Here is our target, orotate phosphoribosyltransferase from a candidate bacterial phylum, or possibly one domain of it: MDLKRLEKEKVILKGHFLLTSGLHSDTYFEKFRILENPKMLSELVSIVVKKLKGKSFDYVLGPVVGGIVVSYEFARQLKCKAAFLEKRDDKLGLFRGTPITPNDRILLVDDVLTTGKSIYQMIDAVKDFNGNIVSIGVLIDRSDNISFEYPLFYGMKVEAKTYVPENCPLCEKKEILVRPGGKR

And here is our starting design, a minibinder of 68 residues: QEEEDEEEDEQELAMLFLLNSEAREARRKLKSGKLGAGERAAVEERYRRAKRRKKQLQEKIREEAKSQ

Folding the sequences together gives this model.
Amino acid sequence: MDLKRLEKEKVILKGHFLLTSGLHSDTYFEKFRILENPKMLSELVSIVVKKLKGKSFDYVLGPVVGGIVVSYEFARQLKCKAAFLEKRDDKLGLFRGTPITPNDRILLVDDVLTTGKSIYQMIDAVKDFNGNIVSIGVLIDRSDNISFEYPLFYGMKVEAKTYVPENCPLCEKKEILVRPGGKR
Amino acid sequence: QEEEDEEEDEQELAMLFLLNSEAREARRKLKSGKLGAGERAAVEERYRRAKRRKKQLQEKIREEAKSQ
């Protein structure tokens, strides 16, 4: 698994993109190309599982929606159980009656780490039921080297270059600016 | 709601990368040895401002996670 694979599968697009922030970027990221591809998803999970070497877990938790498939594949490879956190009233929680106890070792997982908000929300949710978080795993780390109070492991790190329009080398090269995305 | 949350995350991530790039550029200029005294003070302030704004944005993001 490498950047060439991510470009071939259209997870990463290279070009000149107008982001919703108004900033320009040389990279656009499309996570659904991972979530819809079980082989690629499984390969990324295996990279993270190898980095978790020597750790054991009783449950893997991920946030709805993408985290359902991600947590299930992690649990399959780690030979433990999977569950998911759902948002109700703007708060993540464990709403399906999974019998997690304070002694159960929890791996928190997500598909893509950006700002860390969903991971912070999951940490808060698990603390609300006195769960025992051991580690955090993500398939793709797109963050600016964010850290948490628990060890973070990632499959691949993906970086992008971002510019103000007034100082964008892609504009200077007169590359056509594209507004990407799935807004409908 | 989920699309709006993802758009906000992308906007904040883009800003974090911009601020990090500004800090890296300022640090390079400070290490180059090519700045006059007045220029050096201005670039040092740009470095400190970028680092401060990045920390403030990271704190804002954490606060937003608590309200969602």

Let's look at the site. The binder's first helix begins with an acidic stretch facing the target's Lys31, Lys87, Lys117, Arg142 and Lys183, then runs past the target's Leu23, Asp144 and Tyr163. Its second helix lies against the target's Thr115, Lys117 and Tyr120. The structures are computed, and so is every change in binding; nothing here is measured. Each mutant is made from the current lead, our best design so far, and every swap is in the binder.

## Mutant 1: positions 16 and 65

Binding under Leu16Gln and Ala65Gln is predicted to be impaired. Leu16 has no lasting contact, and glutamine there only grazes the target's Thr115 and Asp144. Ala65 rests against the target's Lys117 and Tyr120, while glutamine keeps only the tyrosine. The binder's Glu64 also stops packing against Lys117, though its Ser21 gains a hydrogen bond to the target's Thr162 backbone. A long polar side chain may fit poorly at 65, but either swap could be responsible.

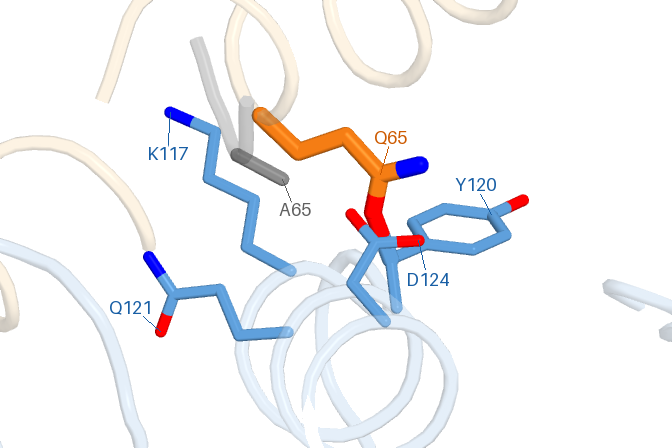
Ala65Gln beside the target's Lys117, Tyr120, Gln121 and Asp124, with the old side chain gray, the new one orange and target residues blue. Each close-up shows one of several predicted models, with close polar atoms joined by dashes; the description keeps to bonds found in a majority of the models.

## Mutant 2: position 20

Next comes Asn20Gln, and predicted binding is about unchanged. Asparagine hydrogen-bonds to the target's Asp144; glutamine, one carbon longer, simply leans against it. The binder's Phe17 also settles against the target's Arg142. Either that compensates, or the hydrogen bond is worth little.

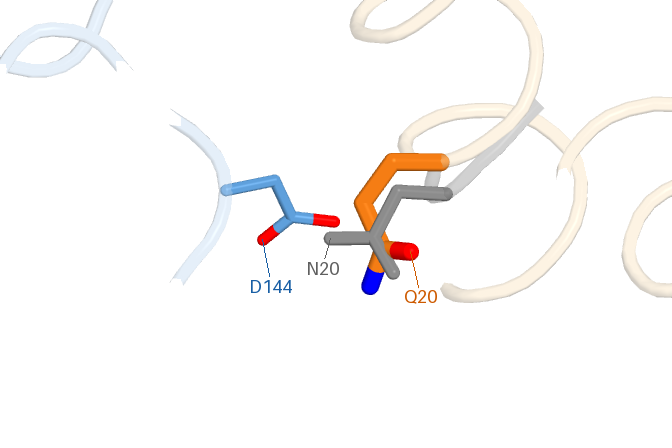
Asn20Gln with the target's Asp144.

## Mutant 3: position 64

Carrying Glu64His, the modelled complex appears as stable as the current lead. Glutamate lies along the target's Lys117 and forms a salt bridge with it, and histidine does neither. The binder's Glu8, Asp9 and Glu12 also pair with that lysine, so one partner is probably expendable.

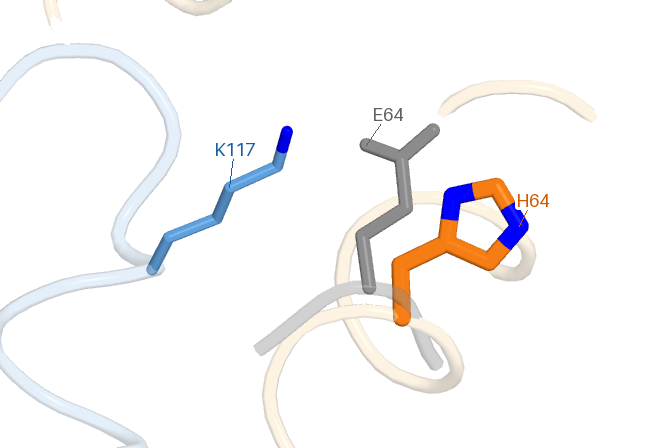
Glu64His with the target's Lys117.

## Mutant 4: positions 8 and 65

Under Glu8Ile and Ala65Val, predicted binding is preserved. Isoleucine gives up the salt bridge from position 8 to the target's Lys117. Valine keeps alanine's contacts with the target's Lys117 and Tyr120 and adds Gln121. There seems to be room for a modest nonpolar side chain at 65, though the two effects could be cancelling.

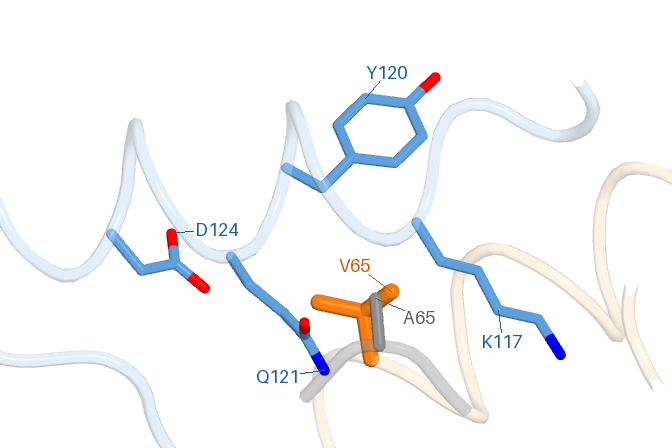
Ala65Val among the target's Lys117, Tyr120, Gln121 and Asp124.

## Mutant 5: position 17

Now Phe17Asn: relative to the current lead, predicted binding improves. The phenylalanine ring skims the target's Arg142, Ser143, Asp144, Ala160 and Thr162 without settling against any. Asparagine brushes only the last two. Farther along the helix, the binder's Glu2 gains packing and a backbone hydrogen bond at the target's Val65, and its Glu7 hydrogen-bonds to the target's Thr20.

My inference is that a bulky ring sits awkwardly in this largely polar patch, and a smaller, polar residue lets the helix seat better. We carry Asn17 forward.

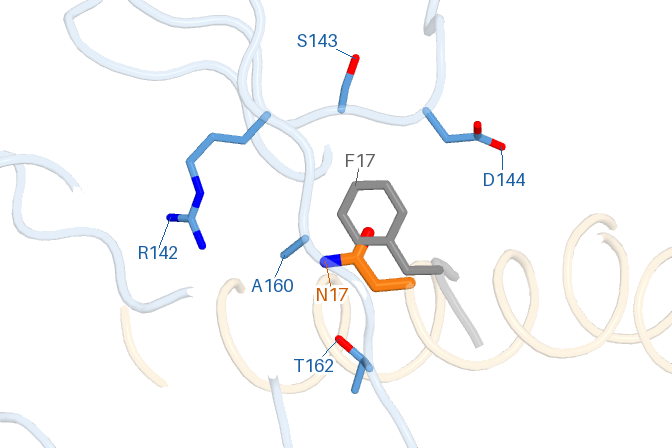
Phe17Asn near the target's Arg142, Ser143, Asp144, Ala160 and Thr162.

## Mutant 6: positions 24 and 58

With Arg24Phe and Gln58Val, the computed complex looks as stable as the current lead. Arg24 is in faint contact with the target's Glu159, as Gln58 is with its Asp144. Neither replacement holds on to the target, so little seems to be lost or gained.

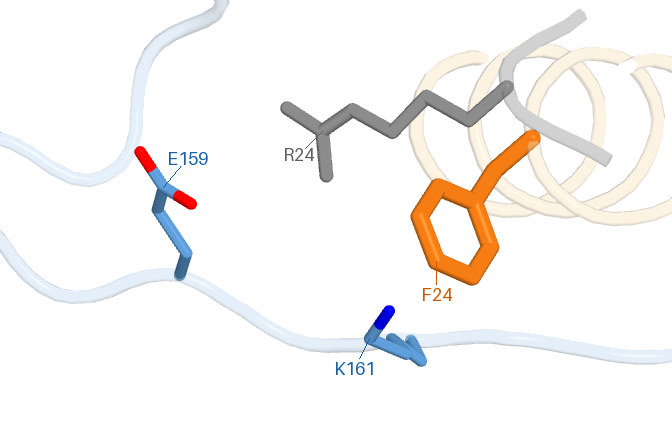
Arg24Phe with the target's Glu159 and Lys161.

## Mutant 7: position 5

Binding under Asp5Ile is expected to hold steady. The salt bridge to the target's Lys87 dwindles to a glancing touch. Meanwhile, the binder's Ala65 and Gln68 gain hydrogen bonds involving backbone atoms, to the target's Gln121 and Lys87 respectively, which may offset the loss.

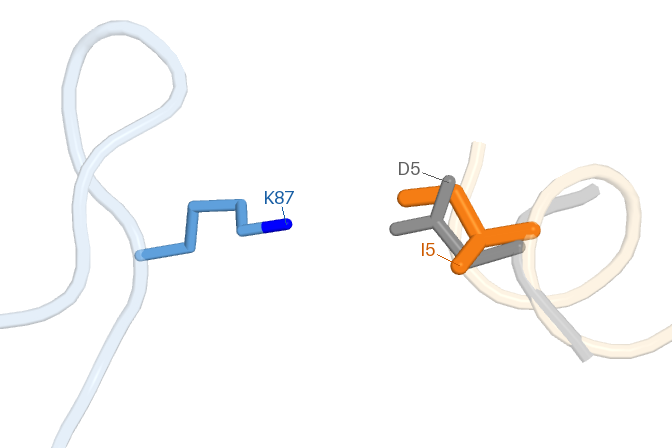
Asp5Ile with the target's Lys87.

## Mutant 8: positions 2 and 58

For Glu2Lys with Gln58Tyr, predicted binding stays where it is. Lysine trades glutamate's contacts with the target's Val65 for a hydrogen bond to the neighboring Val64 backbone. Backbone offers both donors and acceptors, which may be why either charge fits. Tyrosine reaches the target's Ile146. The binder's Ser21 comes to rest on the target's Tyr163, while its Glu7 loses packing against the target's Thr20.

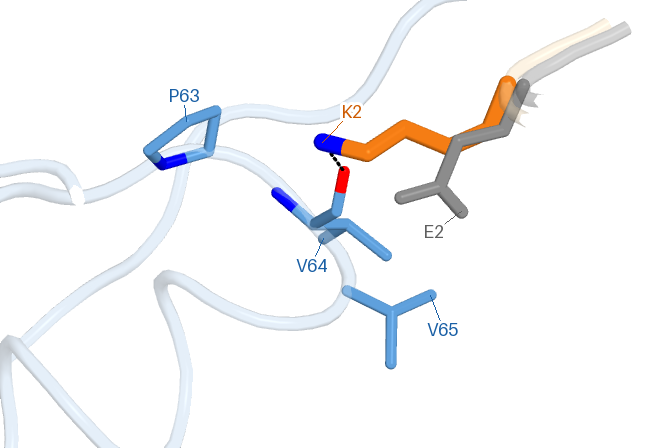
Glu2Lys beside the target's Pro63, Val64 and Val65.

## Mutant 9: positions 5 and 7

Carrying Asp5Leu and Glu7Met, the model appears no more or less stable than the current lead. Leucine drops the salt bridge to the target's Lys87, and methionine loses the hydrogen bond and packing at its Thr20. The binder's Glu2 also lets go of the target's Val65, while its Ala65 gains a hydrogen bond to the target's Gln121. Losing so much so cheaply suggests that these contacts carry little individually.

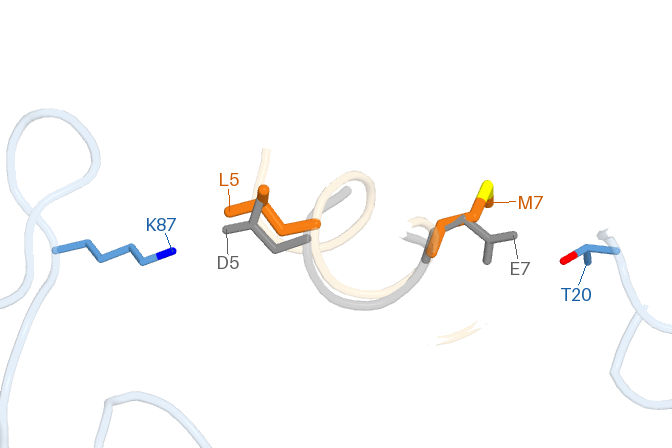
Glu7Met and Asp5Leu with the target's Thr20 and Lys87.

## Mutant 10: position 8

Under Glu8Met, modelled binding is preserved. Methionine only brushes the target's Lys117, and the binder's Glu2 and Glu7 lose their packing against the target's Val65 and Thr20. With the swap at 8 now on its own, we can see that its salt bridge looks dispensable.

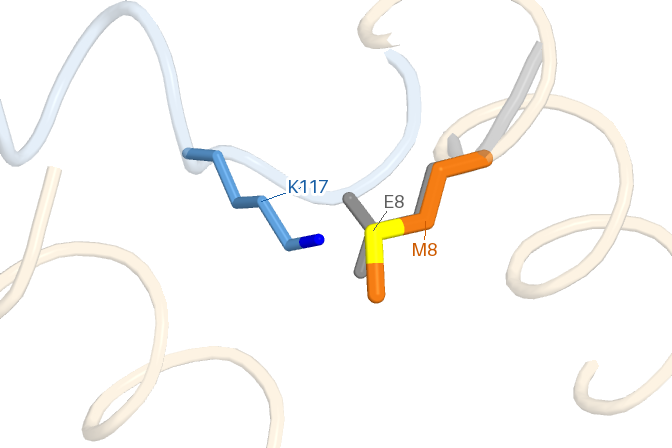
Glu8Met with the target's Lys117.

## Mutant 11: positions 6 and 8

Take Glu6Trp with Glu8Trp: predicted binding deteriorates. Trp6 lies against the target's Lys31 in place of a salt bridge, and Trp8 hardly reaches its Lys117. The binder's Glu2 loses its hold on the target's Val65, and its Glu7 loses the hydrogen bond to Thr20. Since position 8 has shed its charge harmlessly before, I suspect the lost bridge to Lys31 or the bulk of the rings, but we cannot separate them.

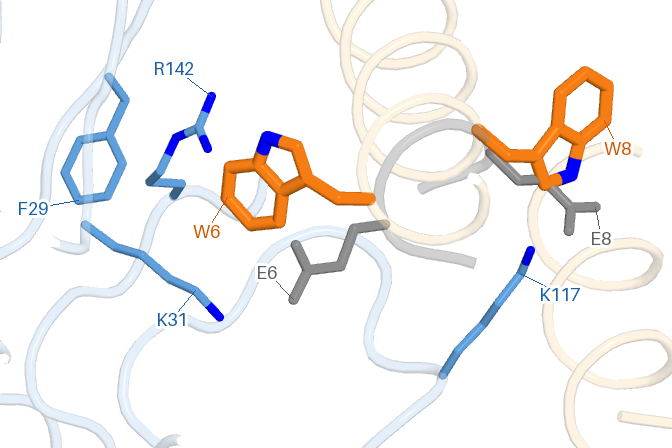
Glu6Trp and Glu8Trp with the target's Phe29, Lys31, Lys117 and Arg142.

## Mutant 12: positions 18 and 20

Carrying Leu18Phe and Asn20Asp, the predicted complex appears less stable than the current lead. Leu18 nestles against the target's Leu23, Thr162, Tyr163 and Val164; phenylalanine loses Leu23. Asp20 gives up the hydrogen bond to the target's Asp144 and puts a like charge nearby. Repulsion would explain why aspartate might hurt where glutamine does not, although a poorly fitting ring at 18 is also plausible.

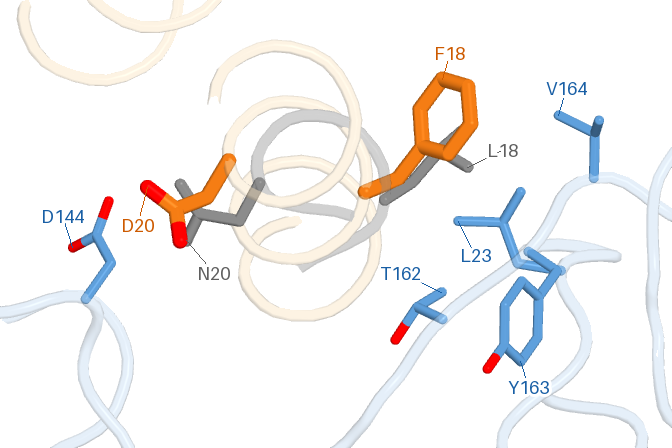
Leu18Phe and Asn20Asp with the target's Leu23, Asp144, Thr162, Tyr163 and Val164.

## Mutant 13: position 58

Binding under Gln58Asn is predicted to be maintained. The shorter amide loses a marginal contact with the target's Asp144. The binder's Glu2 again releases the target's Val65 at no apparent cost, so that contact is unlikely to explain the benefit of Asn17 by itself.

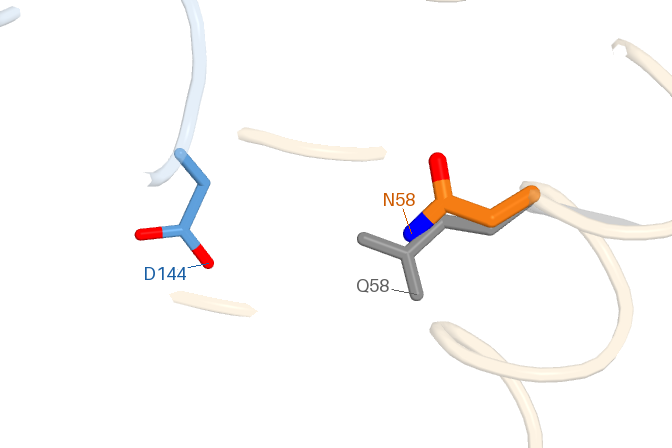
Gln58Asn with the target's Asp144.

## Mutant 14: positions 12 and 21

With Glu12His and Ser21Pro, computed binding falls below that of the current lead. Histidine abandons the salt bridge to the target's Lys117 and just grazes its Thr115. Proline loses serine's hydrogen bond to the target's Thr162 backbone. The binder's Glu2 contacts and Glu7 hydrogen bond go too. Proline lacks the backbone hydrogen a helix needs and may distort this one, but neither swap is tested alone.

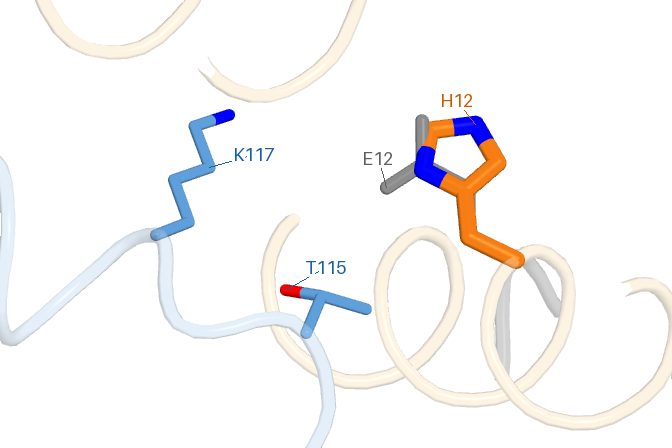
Glu12His with the target's Thr115 and Lys117.

## Mutant 15: position 18

Carrying Leu18Gln, the modelled complex seems as stable as the current lead. Glutamine keeps leucine's contacts with the target's Leu23, Thr162, Tyr163 and Val164, so this spot apparently does not demand a hydrophobic residue. The binder's Asn20 loses its hydrogen bond to the target's Asp144, again without evident penalty.

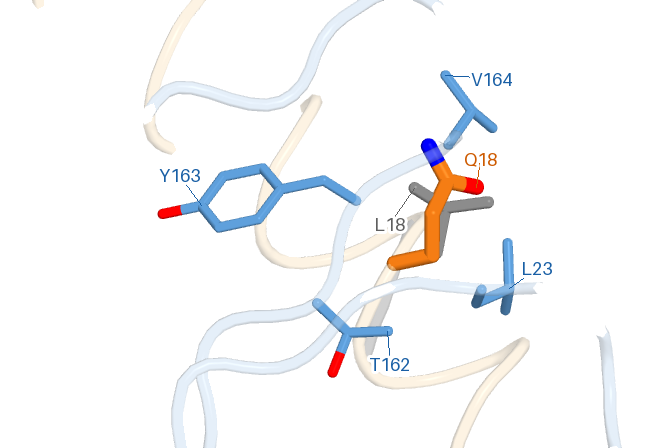
Leu18Gln against the target's Leu23, Thr162, Tyr163 and Val164.

## Mutant 16: positions 16 and 18

Under Leu16Ile and Leu18Ala, predicted binding is improved. Isoleucine rests against the target's Asp144, where leucine has no lasting contact. Alanine keeps the target's Leu23 and Thr162 but releases Tyr163 and Val164. The binder's Ser21 now meets that tyrosine, and its Gln58 hydrogen-bonds to Asp144, while its Glu64 loses the salt bridge to the target's Lys117.

Perhaps less bulk at 18 lets the helix settle closer while isoleucine adds a contact. The credit belongs to the pair, and we carry both forward.

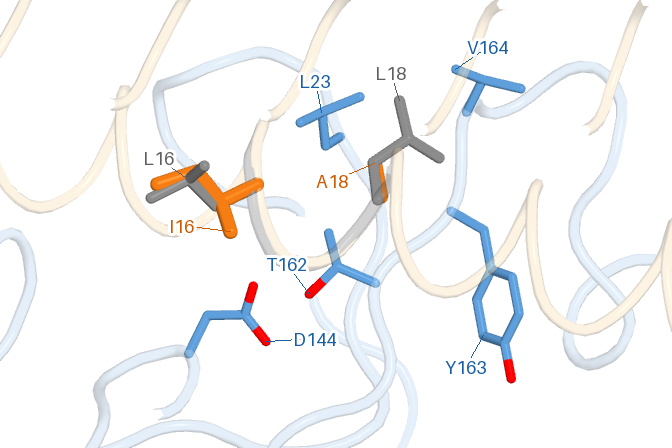
Leu18Ala and Leu16Ile with the target's Leu23, Asp144, Thr162, Tyr163 and Val164.

## Mutant 17: position 68

For Gln68Asn, predicted binding persists unchanged. Both amides brush the target's Asp90 and Lys91, and asparagine also grazes its Gln121. This is the binder's loose end, where a small change probably matters little.

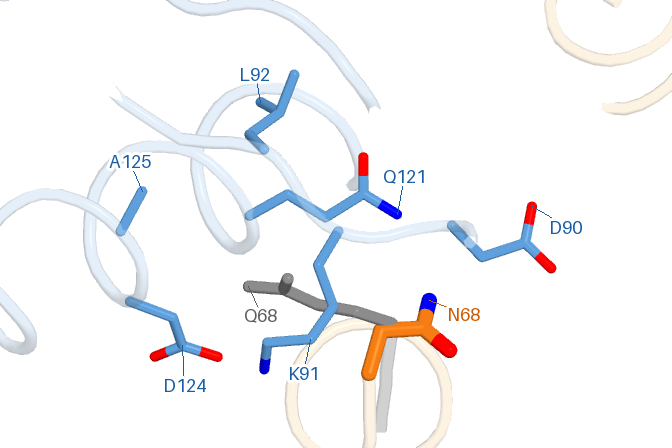
Gln68Asn near the target's Asp90, Lys91 and Gln121.

## What this target wants

Our best design is mutant 16, which carries Leu16Ile, Phe17Asn and Leu18Ala: QEEEDEEEDEQELAMINALNSEAREARRKLKSGKLGAGERAAVEERYRRAKRRKKQLQEKIREEAKSQ

It is predicted to bind far better than the starting design, and its interface is modelled with confidence.

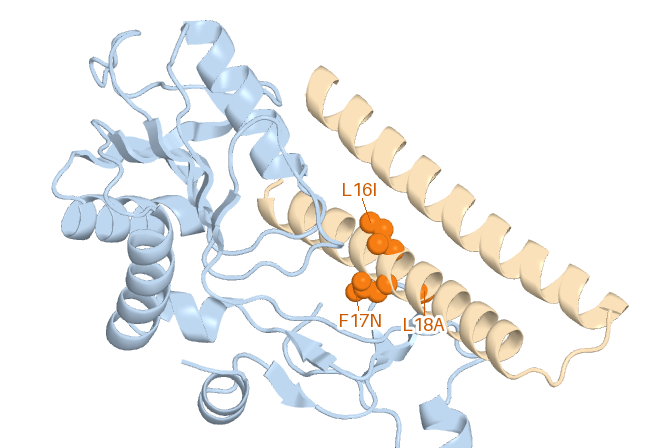
The whole final complex, with the target pale blue, the binder pale orange and the side chains that differ from the start as orange spheres.

So what do the predictions favor? Above all, a close fit along the middle of the binder's first helix. They favor small, polar asparagine over phenylalanine at 17, and isoleucine at 16 together with alanine at 18. Around these, the binder's Asn20, Lys54 and Gln58 offer hydrogen bonds or positive charge to the target's Asp144, and its Ser21 engages the target's Thr162 and Tyr163.

The favored design also keeps its acidic stretch, with binder Glu6 facing the target's Lys31, Glu10 facing Arg142, and Asp9 and Glu12 facing Lys117. The salt bridges from binder positions 5, 8 and 64 each look optional. Packing comes from the binder's Leu13, against the target's Thr114 and Arg142, and from its Ile61, Arg62 and Ala65, across the target's Thr115, Lys117 and Tyr120. Of those four, only 65 has been varied, and a compact nonpolar side chain seems to suit it.

As for what to avoid, the predicted losses all come from pairs of swaps: glutamines at binder positions 16 and 65, tryptophans at 6 and 8, phenylalanine at 18 with aspartate at 20, and histidine at 12 with proline at 21. My reading is that the predictions favor an unbroken helix, modest side chains where it meets the target, and no added negative charge beside the target's Asp144.